The binder covered a surface on a DUF7723 domain-containing protein from Eubacteriales made up of a short strand, parts of the neighbouring helices and a loop near the C-terminus. Every structure and effect described here was computed, with predictions rather than assays deciding each outcome.

The target sequence was: MKLQDKKKIADEADMIINGYAFTKKEDKVFVVHLESFHHVAVIFHDNIIETNMDEIECQIVLDYYHKNKEFLEKNYAEVL

The starting minibinder, 73 residues long, was: NNLHHRLREWRIRLRLRPPGARRPDLASYRLLIPESVSEGASFRIARRVGREMARANGVDPDSEDVTIEVTLQ

Folding the sequences together gives this model.
């Protein structure tokens, strides 16, 4: 993956937590590890449904997701 | 009305000290705020969200070890 593609992923991510970029598309959240760019996950209905991460990394990613879910769901400031 | 034409994009970054190291941000968040909201008010909103984000990740937003940066994109 080219450096410009890595920057684009980071710039377009809805949130980044400890090097994991989370991007919401429709009803799924796509997760990419920015250092490696090989570790990815897809979250659907609050669960990882597809990934090449191991179980420990999945638990870390899910913890970040659940702790920060409200920021992902409310990236518009309409309520303010 | 096109909502995308009416929104400004802000980036909120939580950074550990010292700033400027080649360390990744602890966390960052993209926040879209309507253009009708002044930049001053938008800045205050974004900082409030940044403090909430810090707390959600177990970080004291008033800690000397963390910086909350807000940038209009």
């Amino acid at each position: 993956m080219k450096l410009q593609d890595k920057k684009k992923i980071a710039d377009e991510a809805d949130m980044i937590i400890n090097g994991y970029a989370f991007t919401k598309k429709e009803d799924k959240v796509f997760v990419v590890h920015l250092e490696s760019f090989h570790h990815v996950a897809v979250i659907f209905h609050d669960n990882i449904i597809e990934t090449n991460m191991d179980e420990i990394e999945c638990q870390i990613v899910l913890d970040y997701y659940h702790k920060n879910k409200e920021f992902l769901e409310k990236n518009y400031a309409e309520v303010l | 009305n096109n909502l995308h034409h009416r929104l400004r994009e802000w980036r909120i970054r939580l950074r550990l000290r010292p700033p400027g190291a080649r360390r990744p941000d602890l966390a960052s968040y993209r926040l879209l705020i309507p253009e009708s909201v002044s930049e001053g008010a938008s800045f205050r909103i974004a900082r409030r969200v940044g403090r909430e984000m810090a707390r959600a990740n177990g970080v004291d937003p008033d800690s000397e070890d963390v910086t909350i940066e807000v940038t209009l994109q």

The binder's second strand paired with the target, the backbones of its Leu26, Ser28 and Arg30 hydrogen bonding to those of target Asn18, Ile16 and Asp14. Its second helix lay against target Phe71. Each trial altered the best design so far, called the baseline, and substitutions always refer to binder residues.

The first trial combined Leu7 to Gln, Leu31 to Asn and Arg48 to Met, which shifted predicted binding unfavorably. Position 7, in the first strand, had no steady contact in either form. Position 31, in the second strand, went from grazing target Asn75 to grazing Tyr76, and position 48, in the second helix, lost a faint touch on target Leu80. These marginal contacts did not explain the decline, and the starting design remained the baseline.

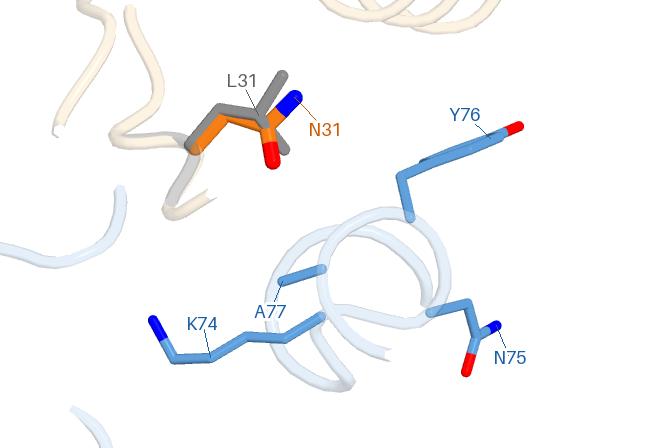
Leu31 to Asn beside target Lys74 through Ala77, with the old side chain gray, the new one orange and target residues blue. Each close-up shows one of several predicted models, with close polar atoms joined by dashes; some don't hold up in repeat predictions, and the text doesn't count them.

With Arg30 to Lys, the second trial indicated, binding would probably be untouched. Lysine kept the strand pairing with target Asp14 and a hydrogen bond to the backbone of target Glu12. It gave up arginine's packing and salt bridge with Asp14, which suggested that these were dispensable here. Arg30 stayed.

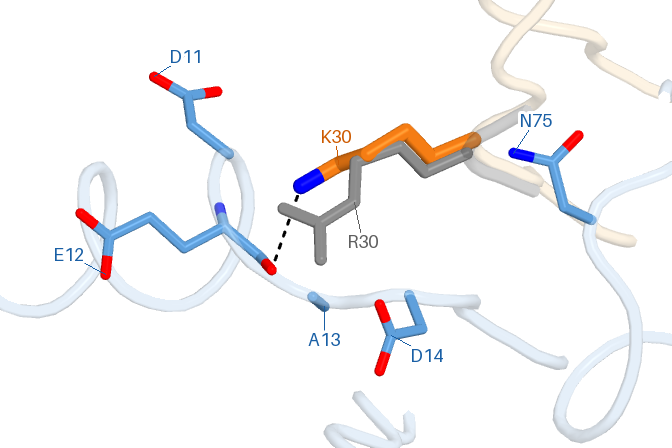
Arg30 to Lys near target Glu12, Asp14 and Asn75.

Relative to the baseline, Tyr29 to Leu strengthened the predicted association. Tyrosine at this strand position had packed against target Phe71 and hydrogen bonded to the backbones of Phe71 and Lys74. Leucine kept only the packing, and binder Arg30 stopped resting against target Asp14. A compact nonpolar side chain may have fitted beside the aromatic ring well enough to outweigh those losses. Leu29 was carried forward.

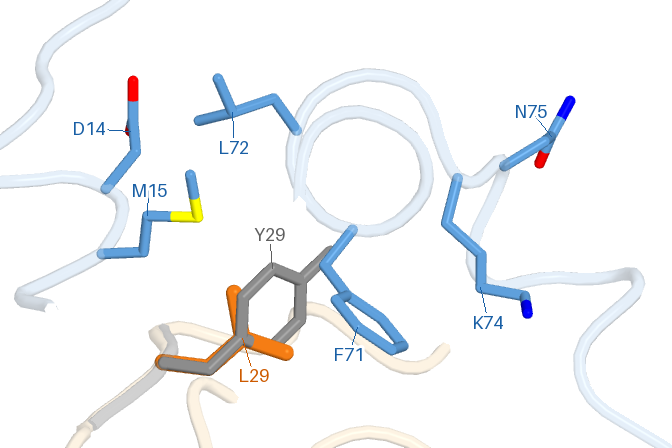
Tyr29 to Leu among target Met15, Phe71 and Lys74.

The fourth trial changed Ile45 to Trp in the second helix, and the modelled grip tightened. Isoleucine had leaned on target Val79, whereas the larger indole lay against Ala77. Elsewhere, binder Asp25 and Leu26 gained hydrogen bonds to target Asn18, with Asp25 also packing against it, while binder Arg30 lost its salt bridge. The benefit may therefore have come partly from how the strand settled. Trp45 joined the baseline.

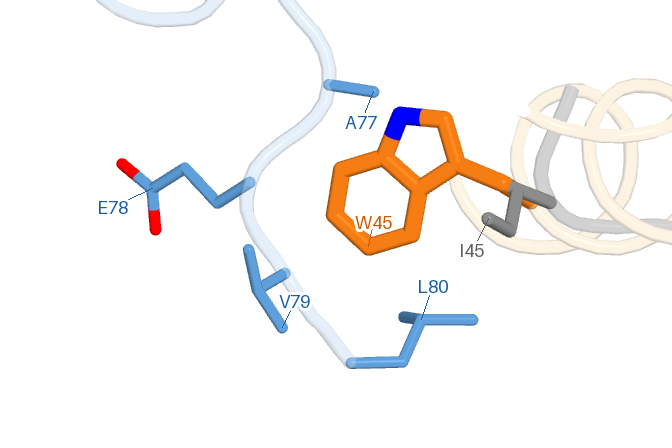
Ile45 to Trp beside target Ala77 through Leu80.

Placed in that baseline, Asn57 to His shifted predicted binding sharply for the worse. Both side chains hydrogen bonded from the second helix to target Asn68. However, binder Met53 no longer packed against Asn68, and the new hydrogen bonds to target Asn18 disappeared, although the Arg30 salt bridge returned. The bulkier ring plausibly preserved its own bond at the expense of the surrounding fit. Asn57 was retained.

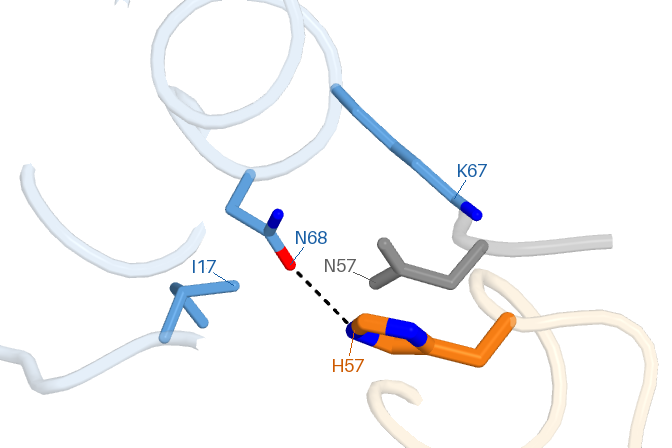
Asn57 to His near target Ile17, Lys67 and Asn68.

If Leu29 were returned to Tyr, as in the sixth trial, binding would probably be severely compromised. With Trp45 present, either residue packed against target Met15 and Phe71, and tyrosine did not recover its earlier hydrogen bonds. The binder regained the Arg30 salt bridge and packing on target Val79 but shed its added contacts with target Asn18. This supported the inference that leucine suited the space better, and Leu29 stayed.

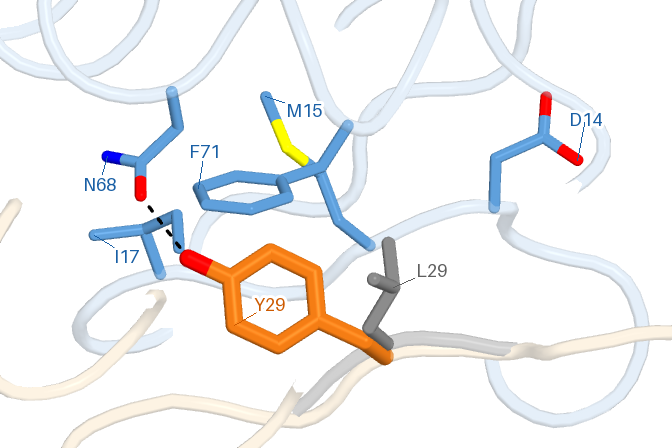
Leu29 to Tyr among target Met15, Ile17 and Phe71.

Compared with the same baseline, Arg30 to Ser greatly weakened the computed association. Serine maintained backbone pairing and packing with target Asp14 but lost arginine's contact with Glu12. The added contacts with target Asn18 vanished too, despite gains at Ala13 and Val79. Since lysine had been tolerated earlier, length, positive charge or both seemed useful beside this acidic patch. The substitution was dropped.

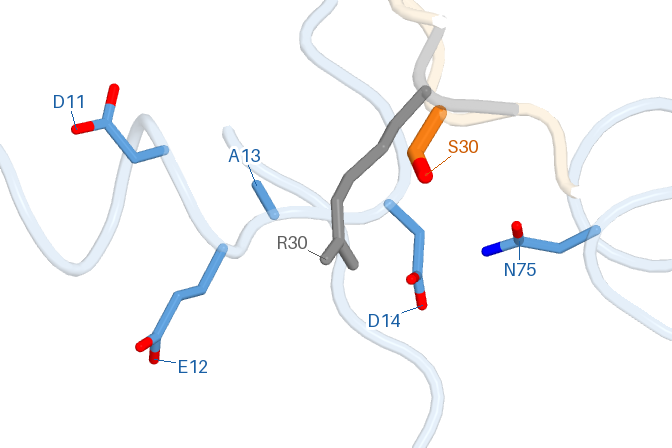
Arg30 to Ser near target Asp11, Glu12 and Asp14.

The eighth trial brought together Ala27 to Ile, Leu31 to Tyr and Trp45 to Ile, and the predicted grip tightened. Alanine had only brushed the target strand, whereas the branched Ile27 packed against target Ile17, a natural nonpolar partner. Leu31 had rested on target Asn75, while Tyr31 spread across Asn75, Tyr76 and Ala77 and hydrogen bonded to the Tyr76 backbone. The restored Ile45 scarcely reached target Ala77, where tryptophan had packed.

Binder Leu32 also gained a backbone bond to target Ala77, the Arg30 salt bridge returned, and binder Glu52 no longer sat close to the like-charged target Glu70. Some packing on target Met15 and Glu12 was lost. Fuller contact along the binder strand was a reasonable explanation, although no single substitution could take the credit. All three entered the baseline.

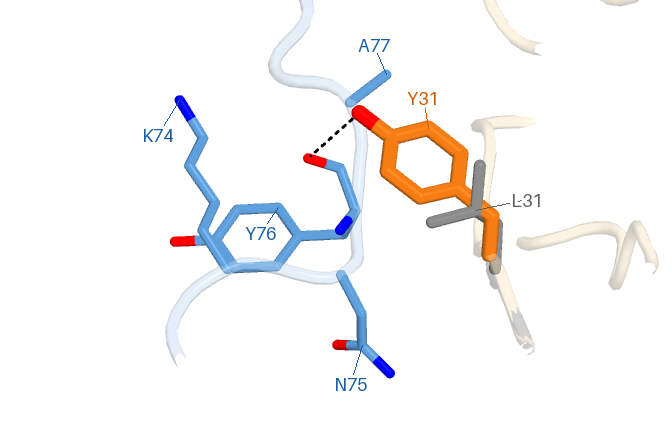
Leu31 to Tyr beside target Asn75, Tyr76 and Ala77.

Leu32 to Arg, placed in this new baseline, left predicted binding about where it was. Arginine preserved the backbone bonds to target Asn75 and Ala77 and the packing on Tyr76, and it added a hydrogen bond to Asn75. Such a bond can bring little net gain when it replaces bonds to water. Leu32 was kept.

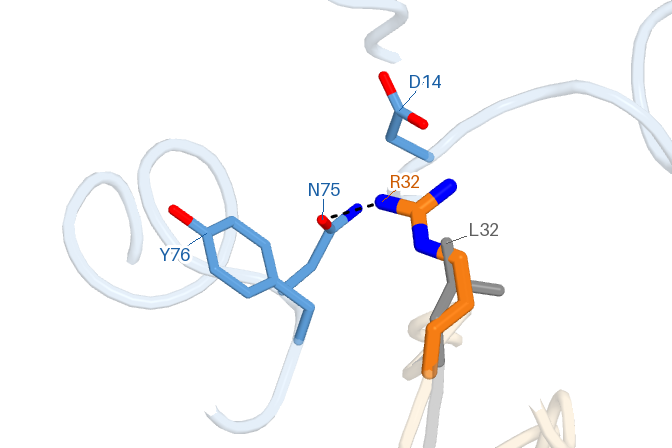
Leu32 to Arg near target Asp14, Asn75 and Tyr76.

Changing Met53 to Ala in the second helix would probably leave binding unaffected, according to the tenth trial. Methionine had touched target Asn68 and Phe71, and alanine reached only Phe71. Meanwhile, binder Leu29 picked up packing against target Met15, perhaps compensating for the smaller side chain. The baseline kept Met53.

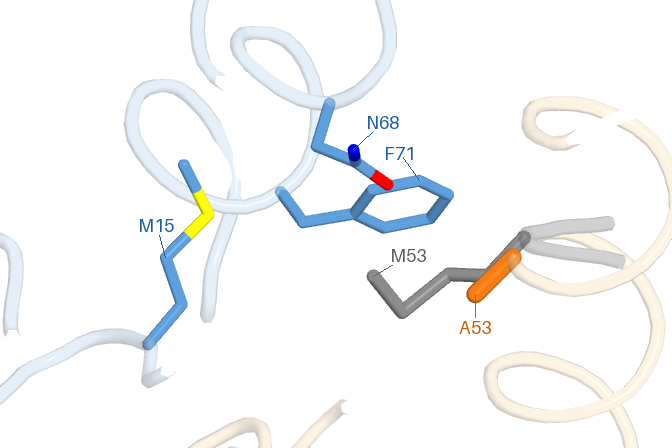
Met53 to Ala among target Met15, Asn68 and Phe71.

Against the baseline, Pro24 to Val markedly weakened the modelled association. This loop proline had merely grazed target Asn18, and valine made no lasting contact. Yet neighbouring Asp25 and Leu26 lost hydrogen bonds to Asn18, and binder Tyr31 came away from target Ala77, even as other contacts formed. Proline restricts the backbone, so it may have positioned the entrance to the binding strand. Pro24 stayed.

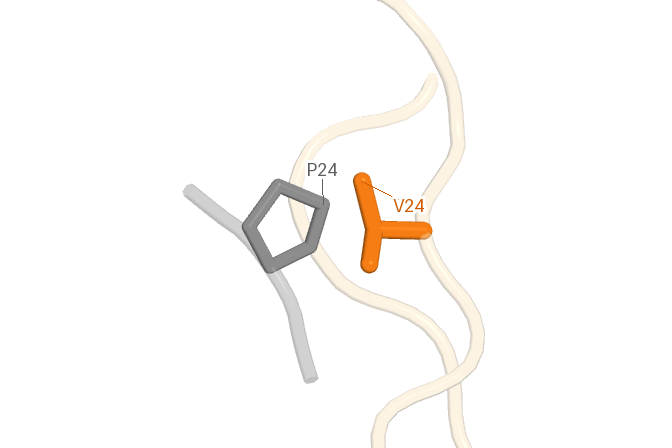
Pro24 to Val, with the old binder laid onto the new pose and no target residue close enough to draw.

The twelfth trial made Arg11 to His, Leu29 to Tyr and Asn57 to Asp together, and the predicted grip loosened greatly. In the baseline, these positions had respectively bonded to the backbone of target Asp11, packed on Phe71 and bonded to Asn68. The variant could not be placed reliably on the target, so its contacts were unknown and the loss could not be assigned to one substitution. None was carried forward.

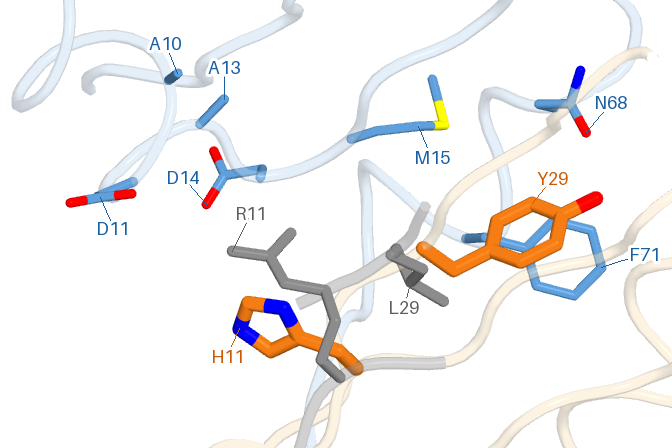
Leu29 to Tyr and Arg11 to His, with the variant laid onto the earlier design's pose near target Asp11, Met15 and Phe71.

Introducing Ala56 to Arg into the second helix left computed binding essentially unchanged. Arginine retained alanine's contact with target Phe71 and added packing and a salt bridge with Glu70. The cost of desolvating and ordering a long charged side chain may have cancelled that attraction. Ala56 remained.

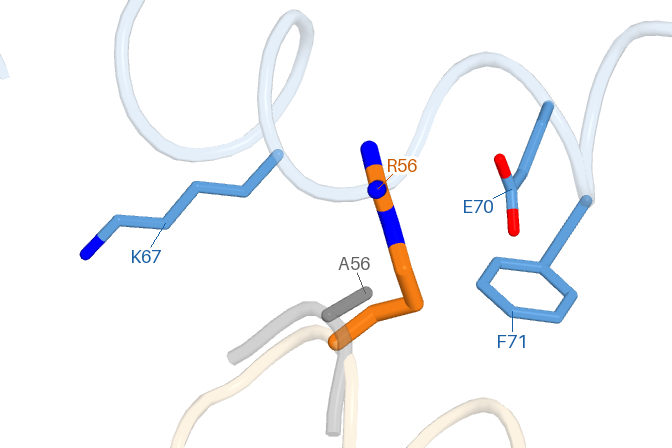
Ala56 to Arg near target Lys67, Glu70 and Phe71.

Were Leu32 changed to Pro, as in the fourteenth trial, binding would probably be much the same. Proline, which has no backbone amide hydrogen, lost the bonds to target Asn75 and Ala77 and packed on Lys74 instead of Tyr76. Binder Tyr31 also lost much of its hold on that loop. New contacts from binder Arg30 to target Glu12 and Lys74 may have made up the difference. The baseline was unchanged.

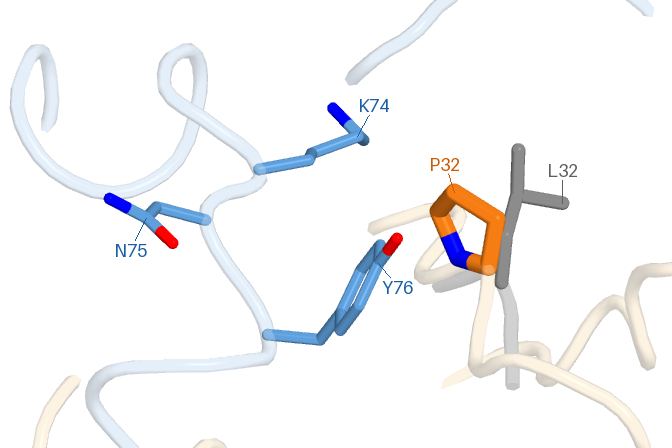
Leu32 to Pro beside target Lys74, Asn75 and Tyr76.

Relative to the baseline, Ile27 to Trp, Leu32 to Phe and Ser36 to Ile together weakened the predicted association. Trp27 reached beyond target Ile17 to Asn18 and Tyr64, but binder Asp25 and Leu26 lost their hydrogen bonds to Asn18, including the strand pairing. Phe32 rested on target Asn75 without leucine's backbone bonds, and loop position 36 lost a slight touch on target Val79. Added bulk may have disturbed the strand, though the substitutions were not separated. All were dropped.

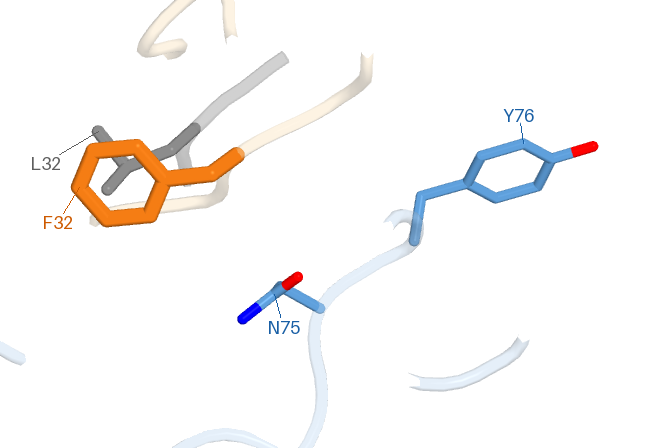
Leu32 to Phe beside target Asn75 and Tyr76.

The sixteenth trial changed Pro34 to Ile, and the modelled grip loosened substantially. Proline had packed against target Ala77 and Val79 from the far end of the binder strand. Isoleucine only skimmed target Ile16, and binder Ile33 lost its packing on Ala77 as well. This change of neighbours suggested a shifted pose, possibly because the proline had shaped that end of the strand. Pro34 was retained.

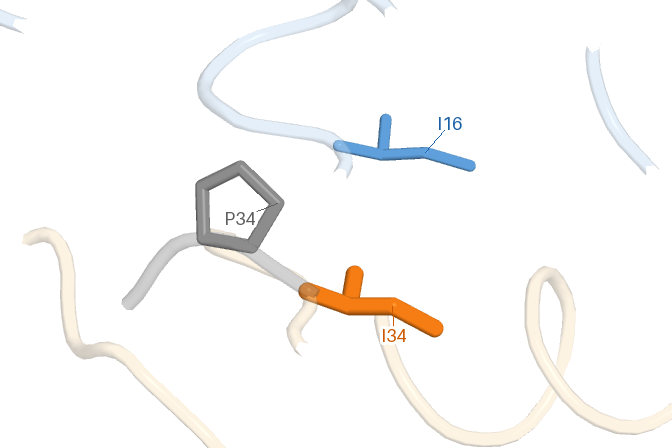
Pro34 to Ile near target Ile16, with the old binder laid onto the new pose.

The best design overall came from the eighth trial and was predicted to bind far better than the start, with a confidently modelled interface. It carried Ala27 to Ile, Tyr29 to Leu and Leu31 to Tyr, with position 45 back at isoleucine.

Its sequence was: NNLHHRLREWRIRLRLRPPGARRPDLISLRYLIPESVSEGASFRIARRVGREMARANGVDPDSEDVTIEVTLQ

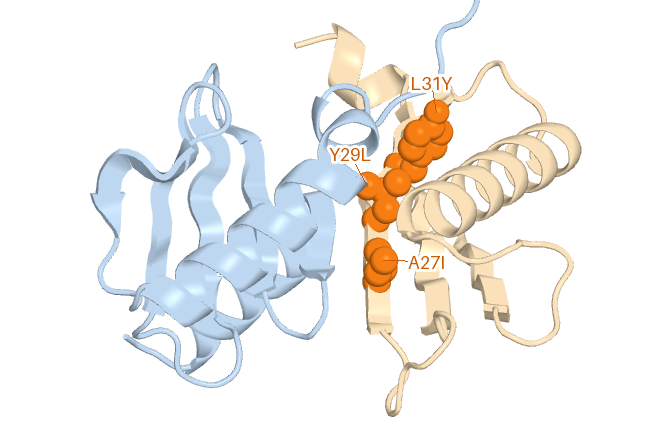
The final complex, with the target pale blue, the binder pale orange and side chains that differ from the start as orange spheres.

Against this target, the predictions favored a binder strand paired through positions 26, 28 and 30 with target Asn18, Ile16 and Asp14. Along it, they preferred leucine to tyrosine at 29, against target Phe71, and a long, positively charged side chain at 30. As a combination, they favored a branched nonpolar residue at 27 on target Ile17 and tyrosine at 31 across the target's C-terminal loop. Binder Arg11 bonded to the backbone of target Asp11, while helix positions 49, 52, 53 and 56 surrounded target Phe71, and asparagine at 57 suited target Asn68 better than histidine did.

Binder positions 32, 53 and 56 tolerated the single substitutions tried, but an extra hydrogen bond or salt bridge brought no clear predicted gain. The predictions argued against replacing binder Pro24 or Pro34, shortening position 30 to serine, or disturbing the hydrogen bonds from binder Asp25 and Leu26 to target Asn18, whose loss repeatedly accompanied weaker modelled binding.